Biochemist: The target is a GntR family transcriptional regulator from Thermoactinomycetaceae.

Target sequence: MQLPIQVKLDHPMPIYQQIQDQLSQLILSGQLPPGSPLPSIRALAINLSCSIITTKRAYQELEQKGLIVVKQGRGTFVSSLEEIDVPSAQQKEIEKAIQELFLFLKRIHASPEKVETIFMKQLHSFQKWHLEKTEEDT

Starting binder: MSIAELARKIRRVIREIERSGGSGIDRVFRELIKAYAEFLRENGYSFEQIIEKLRRLGRVLLRAFEEEERRERQ

A model of the two together, with the target as the first chain:
């Protein structure tokens, strides 16, 4: 598998961060959909002509951020809802709630772009509120 | 909070907004984010892990919505 990313040796940003940033953008933009397979560390290092250590660090940073997951014996993948640690019996309940959310979004004629914008705005507001609350409790 | 309780809370918020005649997608997402974050915190995830999981949830929901919308147009 070849990824549409490039590494620039004469750039002030470290190579592992260049890899991390470009993969993050592909994942967050949806060009790499949830559950998509990613090349092995070795295969990516060969394709980019960089060290295995550099590529491994980029993948470790992405995994720490929750954007990718390593499935032992199966490879590395873009994270999906299936990576949420949920007992299988309860998985159906969350799927039903998500389906009802989709029906609601269709009834109000929401566009995919508006859905993304509003969700991320609410996420940033939640993050800001939590950080302000934590500083007050310090 | 269990997953079943989270799912029921999300559905209740949706029904309340529909009953009031509102198009409160902001409130639905705010309540979803709060409920899921609380669930994750109770399961031992750090705040940074919670934010990343919430961001991923948003991408997964958007992808599922785009796929469902495209299928219905065909």
């Amino acid at each position: 598998m070849q990824l549409p990313i490039q590494v620039k040796l004469d750039h002030p940003m470290p190579i592992y961060q260049q890899i991390q940033d470009q993969l993050s953008q592909l994942i967050l933009s949806g060009q790499l959909p949830p559950g998509s397979p990613l090349p092995s560390i070795r295969a990516l290092a060969i394709n980019l002509s960089c060290s295995i250590i550099t590529t491994k660090r980029a993948y470790q940073e992405l995994e720490q951020k929750g954007l990718i997951v390593v499935k032992q014996g199966r490879g590395t993948f873009v994270s999906s809802l299936e990576e949420i640690d949920v007992p299988s019996a309860q998985q159906k309940e969350i799927e039903k709630a998500i389906q009802e959310l989709f029906l609601f979004l269709k009834r109000i004629h929401a566009s995919p772009e508006k859905v993304e914008t509003i969700f991320m705005k609410q996420l940033h507001s939640f993050q800001k509120w939590h950080l302000e609350k934590t500083e007050e409790d310090t | 909070m269990s997953i079943a309780e989270l799912a029921r809370k999300i559905r209740r918020v949706i029904r309340e907004i529909e009953r009031s005649g509102g198009s409160g997608i902001d409130r639905v997402f705010r309540e979803l984010i709060k409920a899921y974050a609380e669930f994750l915190r109770e399961n031992g995830y750090s705040f940074e892990q919670i934010i990343e999981k919430l961001r991923r949830l948003g991408r997964v929901l958007l992808r599922a919505f785009e796929e469902e919308e495209r299928r219905e147009r065909q």

Structural biologist: All structures and binding effects here are computed, with no experimental test.

Biochemist: The first step is D26E+I33T, in binder helix 2. D26 touches the target's Q122, and I33 its F119, Q122, L123 and F126. What happens?

Structural biologist: The variant is far less likely to bind, by the model, and has no reliable placement. Polar threonine probably suits that largely hydrophobic patch poorly, though D26E may contribute.

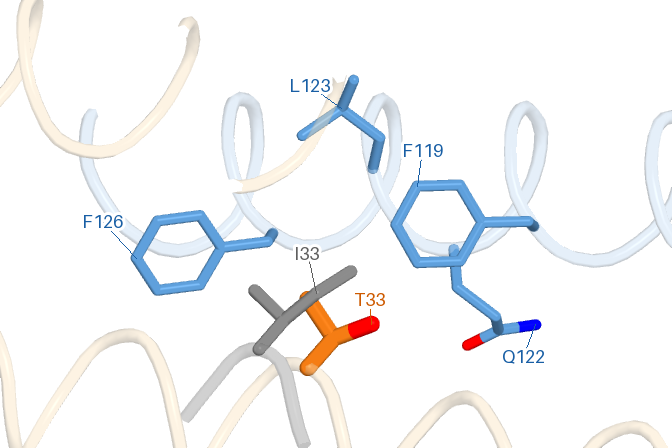
I33T beside target F119, Q122, L123 and F126, with the old side chain gray, the new one orange and target residues blue. Each close-up shows one of several predicted models, with close polar atoms joined by dashes; only those that persist from model to model count as bonds in the text.

Biochemist: What about L6I+R11A+R59K+E66N? On the target, L6 meets I94, R11 pairs with E93 and E100, R59 with E116, and E66 touches P112.

Structural biologist: The modelled interface deteriorates. N66 keeps its contact, but I6 disengages and the salt bridges from 11 and 59 vanish, plausibly costing charge complementarity.

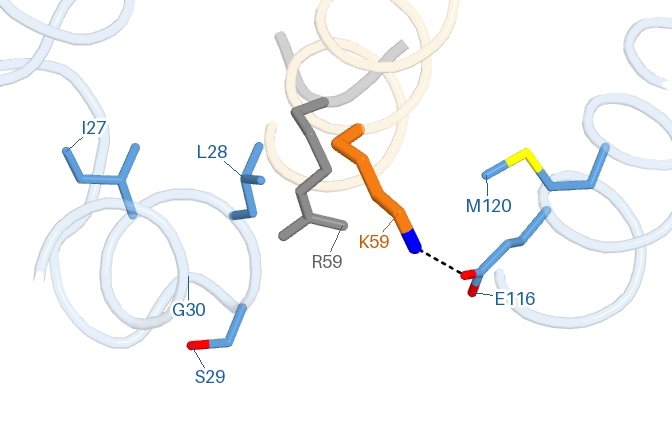
R59K with target L28, E116 and M120.

Biochemist: And R30F+I51V? R30 grazes the target's Q122, while I51 rests on its F126 and Q127.

Structural biologist: It is expected to be a weaker binder. F30 lies against target Q122, S125 and F126, but V51 loses F126. The added aromatic contact apparently fails to compensate.

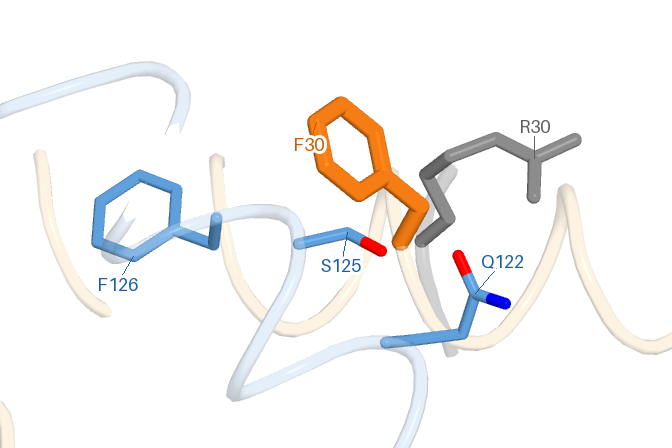
R30F with target Q122, S125 and F126.

Biochemist: Take R30L+A37T+L57I+L62F. Besides R30's light contact, A37 meets target F126, L57 has no regular partner, and L62 touches target P112 and E116.

Structural biologist: The modelled interface deteriorates sharply, leaving no trustworthy pose. Extra bulk at 37 or 62 could crowd the target, but no swap is isolated.

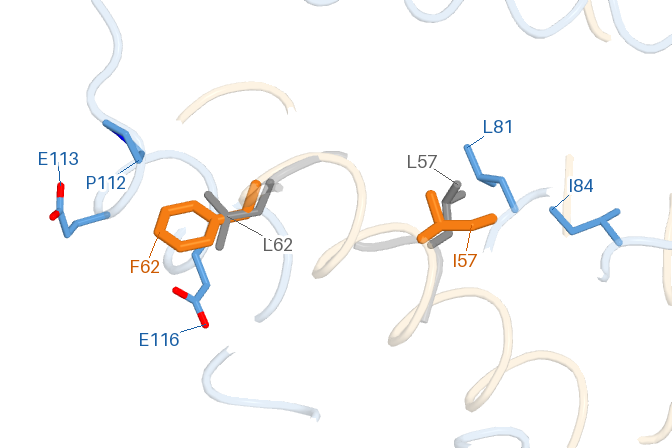
L62F and L57I, overlaid on the earlier pose, with target L81, I84, P112 and E116.

Biochemist: How does I25V+Y45V+F47L+R59K fare? On the target, I25 contacts L105, I108 and I118, Y45 brushes D85, F47 meets Q127, H130 and L131, and R59 bridges to E116.

Structural biologist: A much weaker binder is expected, with no dependable position. Every side chain shrinks, so lost packing is a reasonable guess.

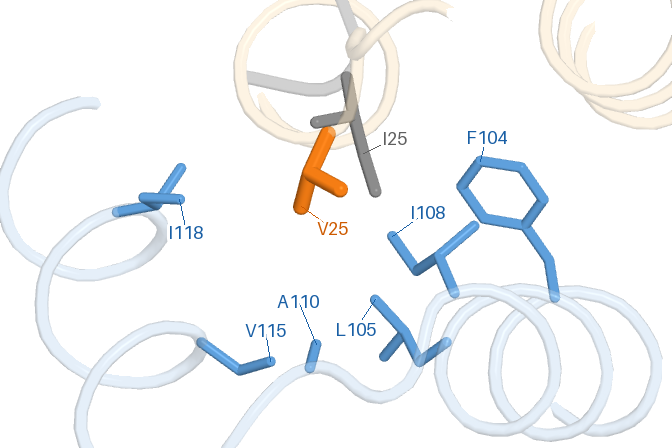
I25V with target L105, I108 and I118.

Biochemist: Now K34H+R59Y. K34 skims the target's F126, and R59 leans on its L28 as well as pairing with E116.

Structural biologist: The modelled interface is about as good, so the incumbent stays. H34 settles against target F126, and Y59 against L28 and L67. That packing may offset the lost salt bridge.

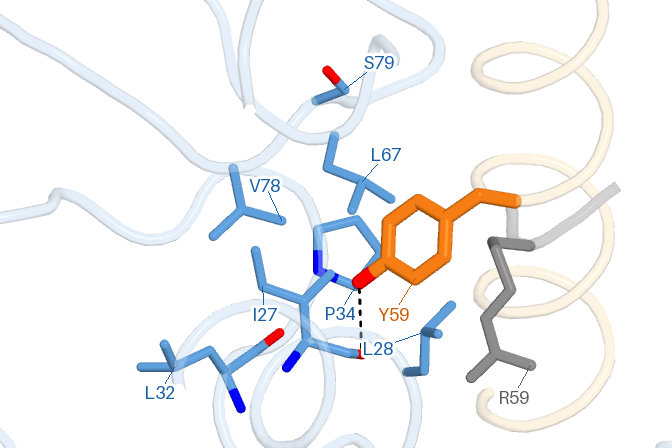
R59Y with target L28 and L67.

Biochemist: What of R56K+E72D, in helix 3? R56 touches target G66 and S79, and E72 pairs with target K106.

Structural biologist: It is about equally likely to bind, by the model, and isn't kept. D72 preserves the bridge while K56 only grazes target E83, suggesting R56's contacts are dispensable.

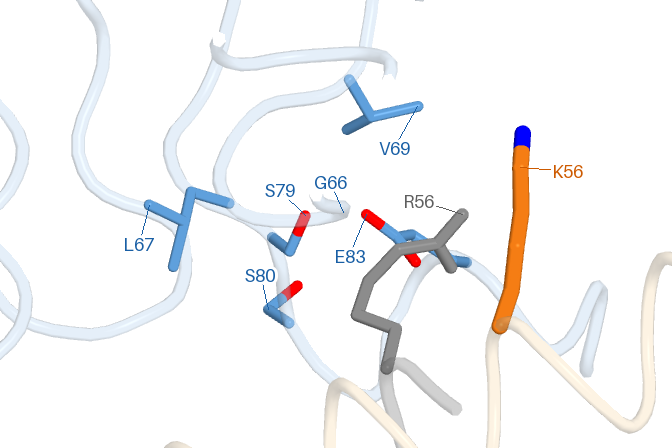
R56K with target G66, S79 and E83.

Biochemist: Then R30I+R59T, replacing the arginines by the target's Q122 and by its L28 and E116?

Structural biologist: Binding becomes far less likely, by the model, and the placement is uncertain. Both newcomers are beta-branched, which helices tend to dislike, and threonine probably lacks the reach of arginine or tyrosine.

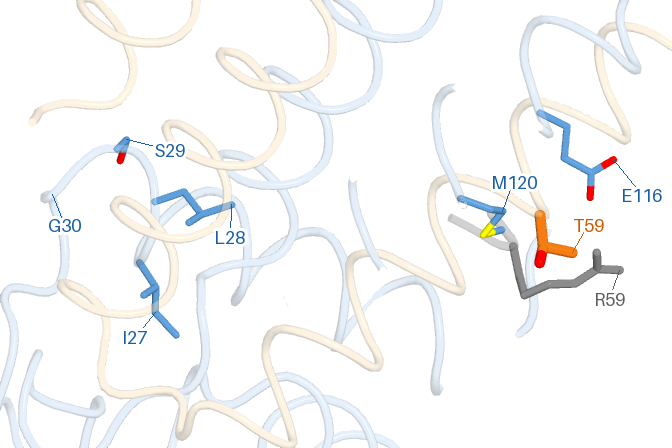
R59T with target L28, E116 and M120.

Biochemist: And R30L+I51Y, again changing the residues by target Q122 and by F126 and Q127?

Structural biologist: The modelled interface deteriorates severely, with no convincing pose. Tyrosine may be too large at 51. However, every variant replacing R30 has lost ground, which its slight contact doesn't explain.

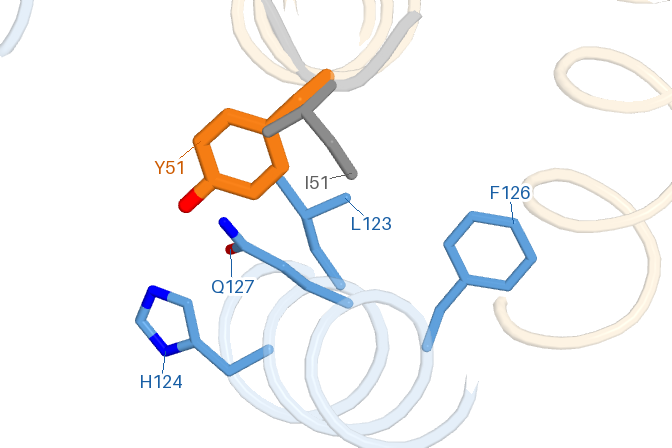
I51Y, overlaid on the earlier pose, with target L123, F126 and Q127.

Biochemist: Next is L62A+E66D, in helix 3. Both old residues touch the target's P112, and L62 also its E116.

Structural biologist: This is expected to be a stronger binder and becomes the incumbent. A62 keeps target E116 and D66 keeps P112, while binder L57 gains target F119 and binder E68 gains F102. Shorter side chains may let the helix seat better.

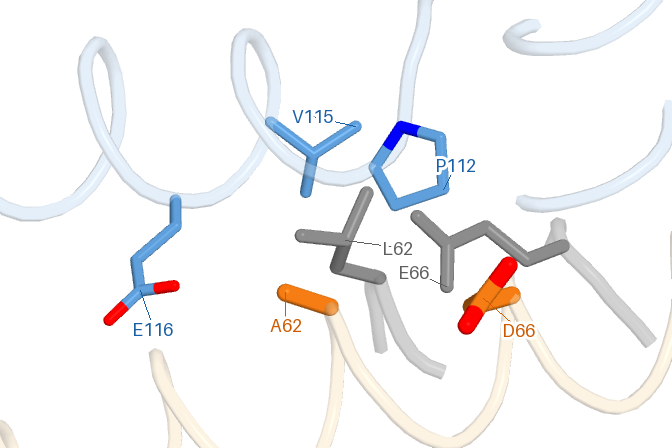
L62A and E66D with target P112, V115 and E116.

Biochemist: From there, R11Y+I33V? R11 bridges to target E93 and E100, and I33 covers target F119, Q122, L123 and F126.

Structural biologist: It is less likely to bind, by the model. The pose moves, Y11 touches target A97 and E100 without salt bridges, and V33 loses Q122. Either loss could matter.

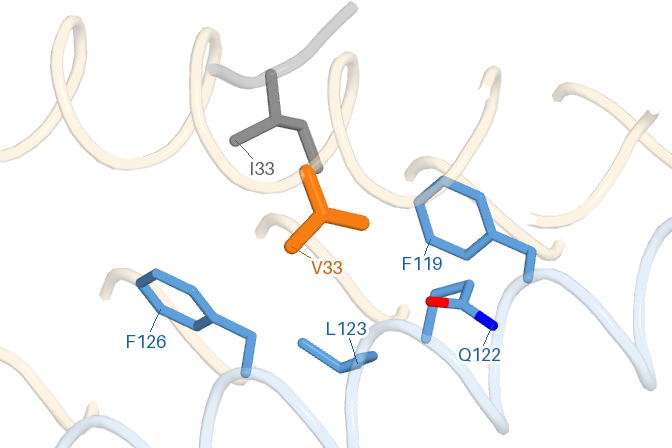
I33V with target F119, Q122, L123 and F126.

Biochemist: Consider A4L+F29L+A62L+E68D. On the target, A4 meets Q90 and E93, F29 spans L101, V115, I118, F119 and Q122, A62 touches E116, and E68 meets F102 and K106.

Structural biologist: The modelled interface deteriorates greatly and the binder shifts. L29 retains only target I118 and F119, L4 loses the Q90 hydrogen bond, and D68 loses F102, though L62 adds V115. An underfilled hydrophobic patch at 29 is one likely cause.

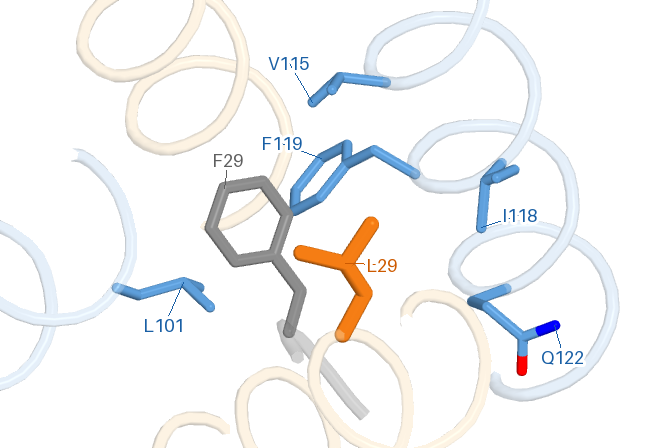
F29L with target L101, V115, I118, F119 and Q122.

Biochemist: What about E18Q+R55E? E18 rests on target F104 and pairs with R107, while R55 touches target M120.

Structural biologist: Expected binding strength hardly changes, and the incumbent remains. Q18 keeps target F104 without the bridge, and E55 meets L123. Neither original charge seems essential.

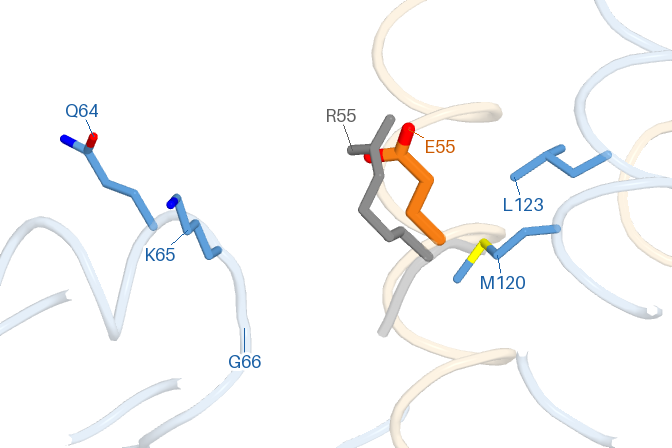
R55E with target M120 and L123.

Biochemist: And I17V+S23D+E52L+V60R? On the target, I17 touches F104, S23 brushes F104 and I108, and V60 meets S79, S80 and L81. E52 now has no lasting contact.

Structural biologist: The modelled interface improves, and all these swaps carry forward. V17 keeps target F104, D23 grazes I108, R60 grazes E83, and L52 finds no regular partner. Those contacts don't explain the gain.

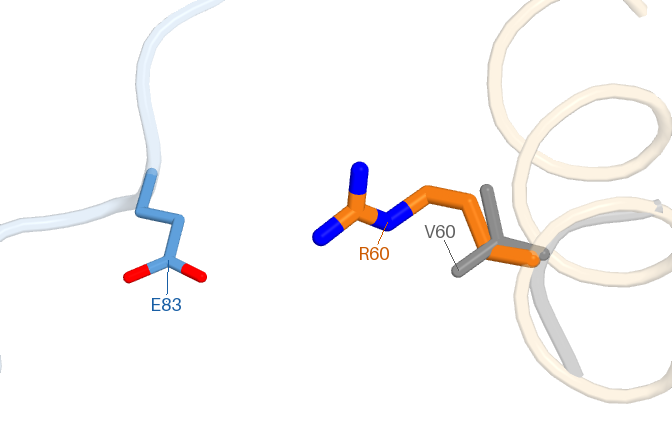
V60R near target E83, with the old binder overlaid on the new pose.

Biochemist: Then V28S+D66E, where binder V28 sits against target F104 and D66 against target P112?

Structural biologist: That is expected to be a far weaker binder. E66 keeps its contact, but S28 leaves target F104 and only skims L101. A small polar group probably covers that aromatic ring poorly, though the longer E66 may share responsibility.

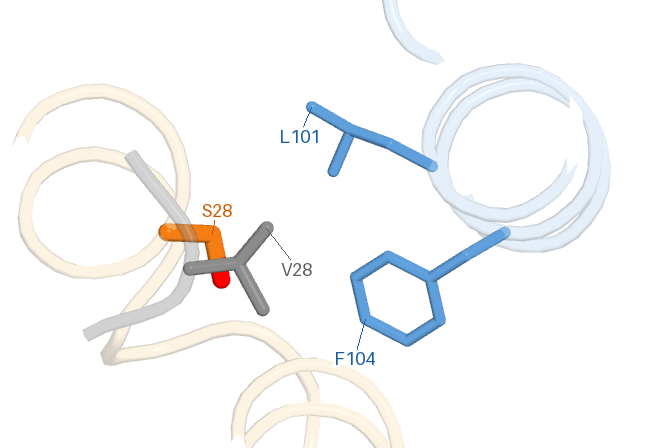
V28S with target L101 and F104.

Biochemist: How about I3P+N43R? I3, at the start of helix 1, touches target I94, and N43 has no steady partner.

Structural biologist: It is more likely to bind, by the model, and takes over as incumbent. P3 meets target V86, R43 brushes I84, and binder A4 regains a backbone hydrogen bond to target Q90. Proline suits a helix's first turn and may help position it.

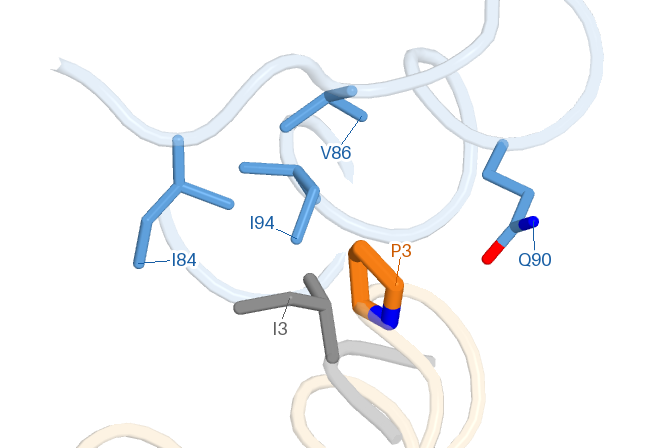
I3P with target I84, V86, Q90 and I94.

Biochemist: Now P3E+F29L+Q49L+E68D. On the target, P3 touches V86, F29 covers V115, I118, F119 and Q122, Q49 hydrogen-bonds to G66, and E68 meets F102 and K106.

Structural biologist: The modelled interface deteriorates heavily. E3 makes new hydrogen bonds to the target backbone, but L49 cannot keep glutamine's. L29 again holds only target I118 and F119, and D68 again loses F102, so reduced packing may be responsible.

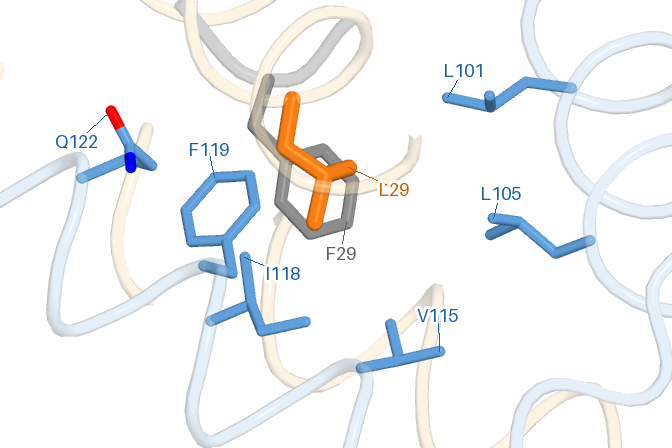
F29L with target V115, I118, F119 and Q122.

Biochemist: And K53A+A62L? K53 lies on target L81 and hydrogen-bonds to the E82 backbone, while A62 touches target V115 and E116.

Structural biologist: A weaker binder is expected. L62 adds target P112, but A53 merely grazes I84, and binder A4 loses its contacts. Losing lysine's anchor or restoring bulk at 62 could explain it.

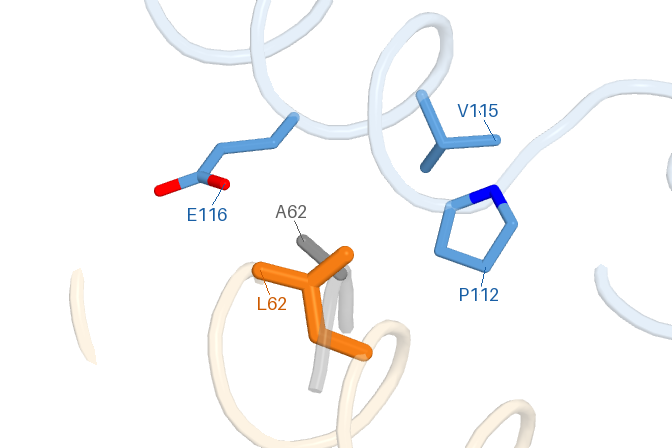
A62L with target P112, V115 and E116.

Biochemist: What of D26E+F29Y+A37M+R55Q? On the target, D26 hydrogen-bonds to Q122, F29 fills the patch around F119, A37 meets F126, and R55 touches L28, M120 and L123.

Structural biologist: It is much less likely to bind, by the model, and gets no credible placement. A buried hydroxyl at 29 or crowding at 37 might be responsible, but the swaps can't be separated.

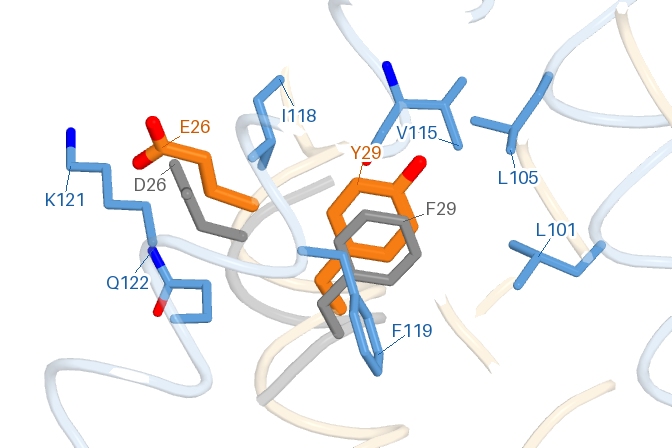
F29Y and D26E with target V115, I118, F119 and Q122.

Biochemist: Which design comes out best overall?

Structural biologist: The one combining L62A+E66D, I17V+S23D+E52L+V60R and I3P+N43R. It is expected to be a far stronger binder than the start, with a confidently modelled interface. In this complex, binder D23 pairs with target K114, R60 pairs with E83, and L52 rests on L28 and L67.

Final binder: MSPAELARKIRRVIREVERSGGDGIDRVFRELIKAYAEFLRERGYSFEQIILKLRRLGRRLARAFDEEERRERQ

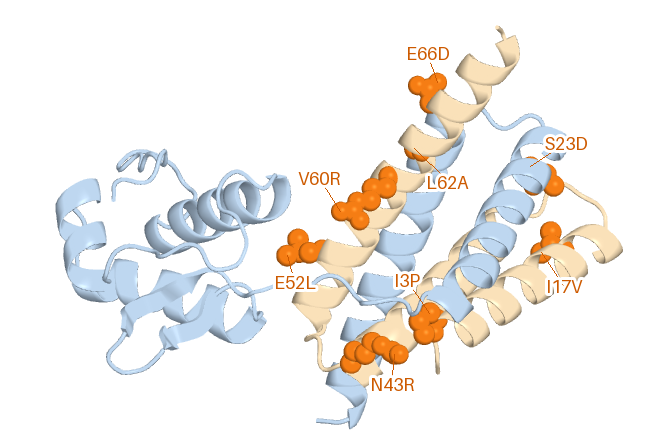
The whole final complex, with the target pale blue, the binder pale orange and side chains differing from the start as orange spheres.

Biochemist: So what does this target want from a binder?

Structural biologist: The predictions favor hydrophobic coverage of its helices. Binder I25, F29 and I33 cover the surface from target L105 to F126, V28 meets target F104, and F47 and I51 flank target F126 and Q127. Around these, they favor R11 facing target E93 and E100, an acid facing target K106, and Q49 and K53 bonding to the target backbone. Small residues seem to suit binder positions 37 and 62, aspartate 66, and proline 3.

They disfavor smaller or more polar side chains at 25, 28, 29 and 33, added bulk at 37, 51 and 62, and replacing R30. Because the swaps always come in groups, each of these preferences remains an inference.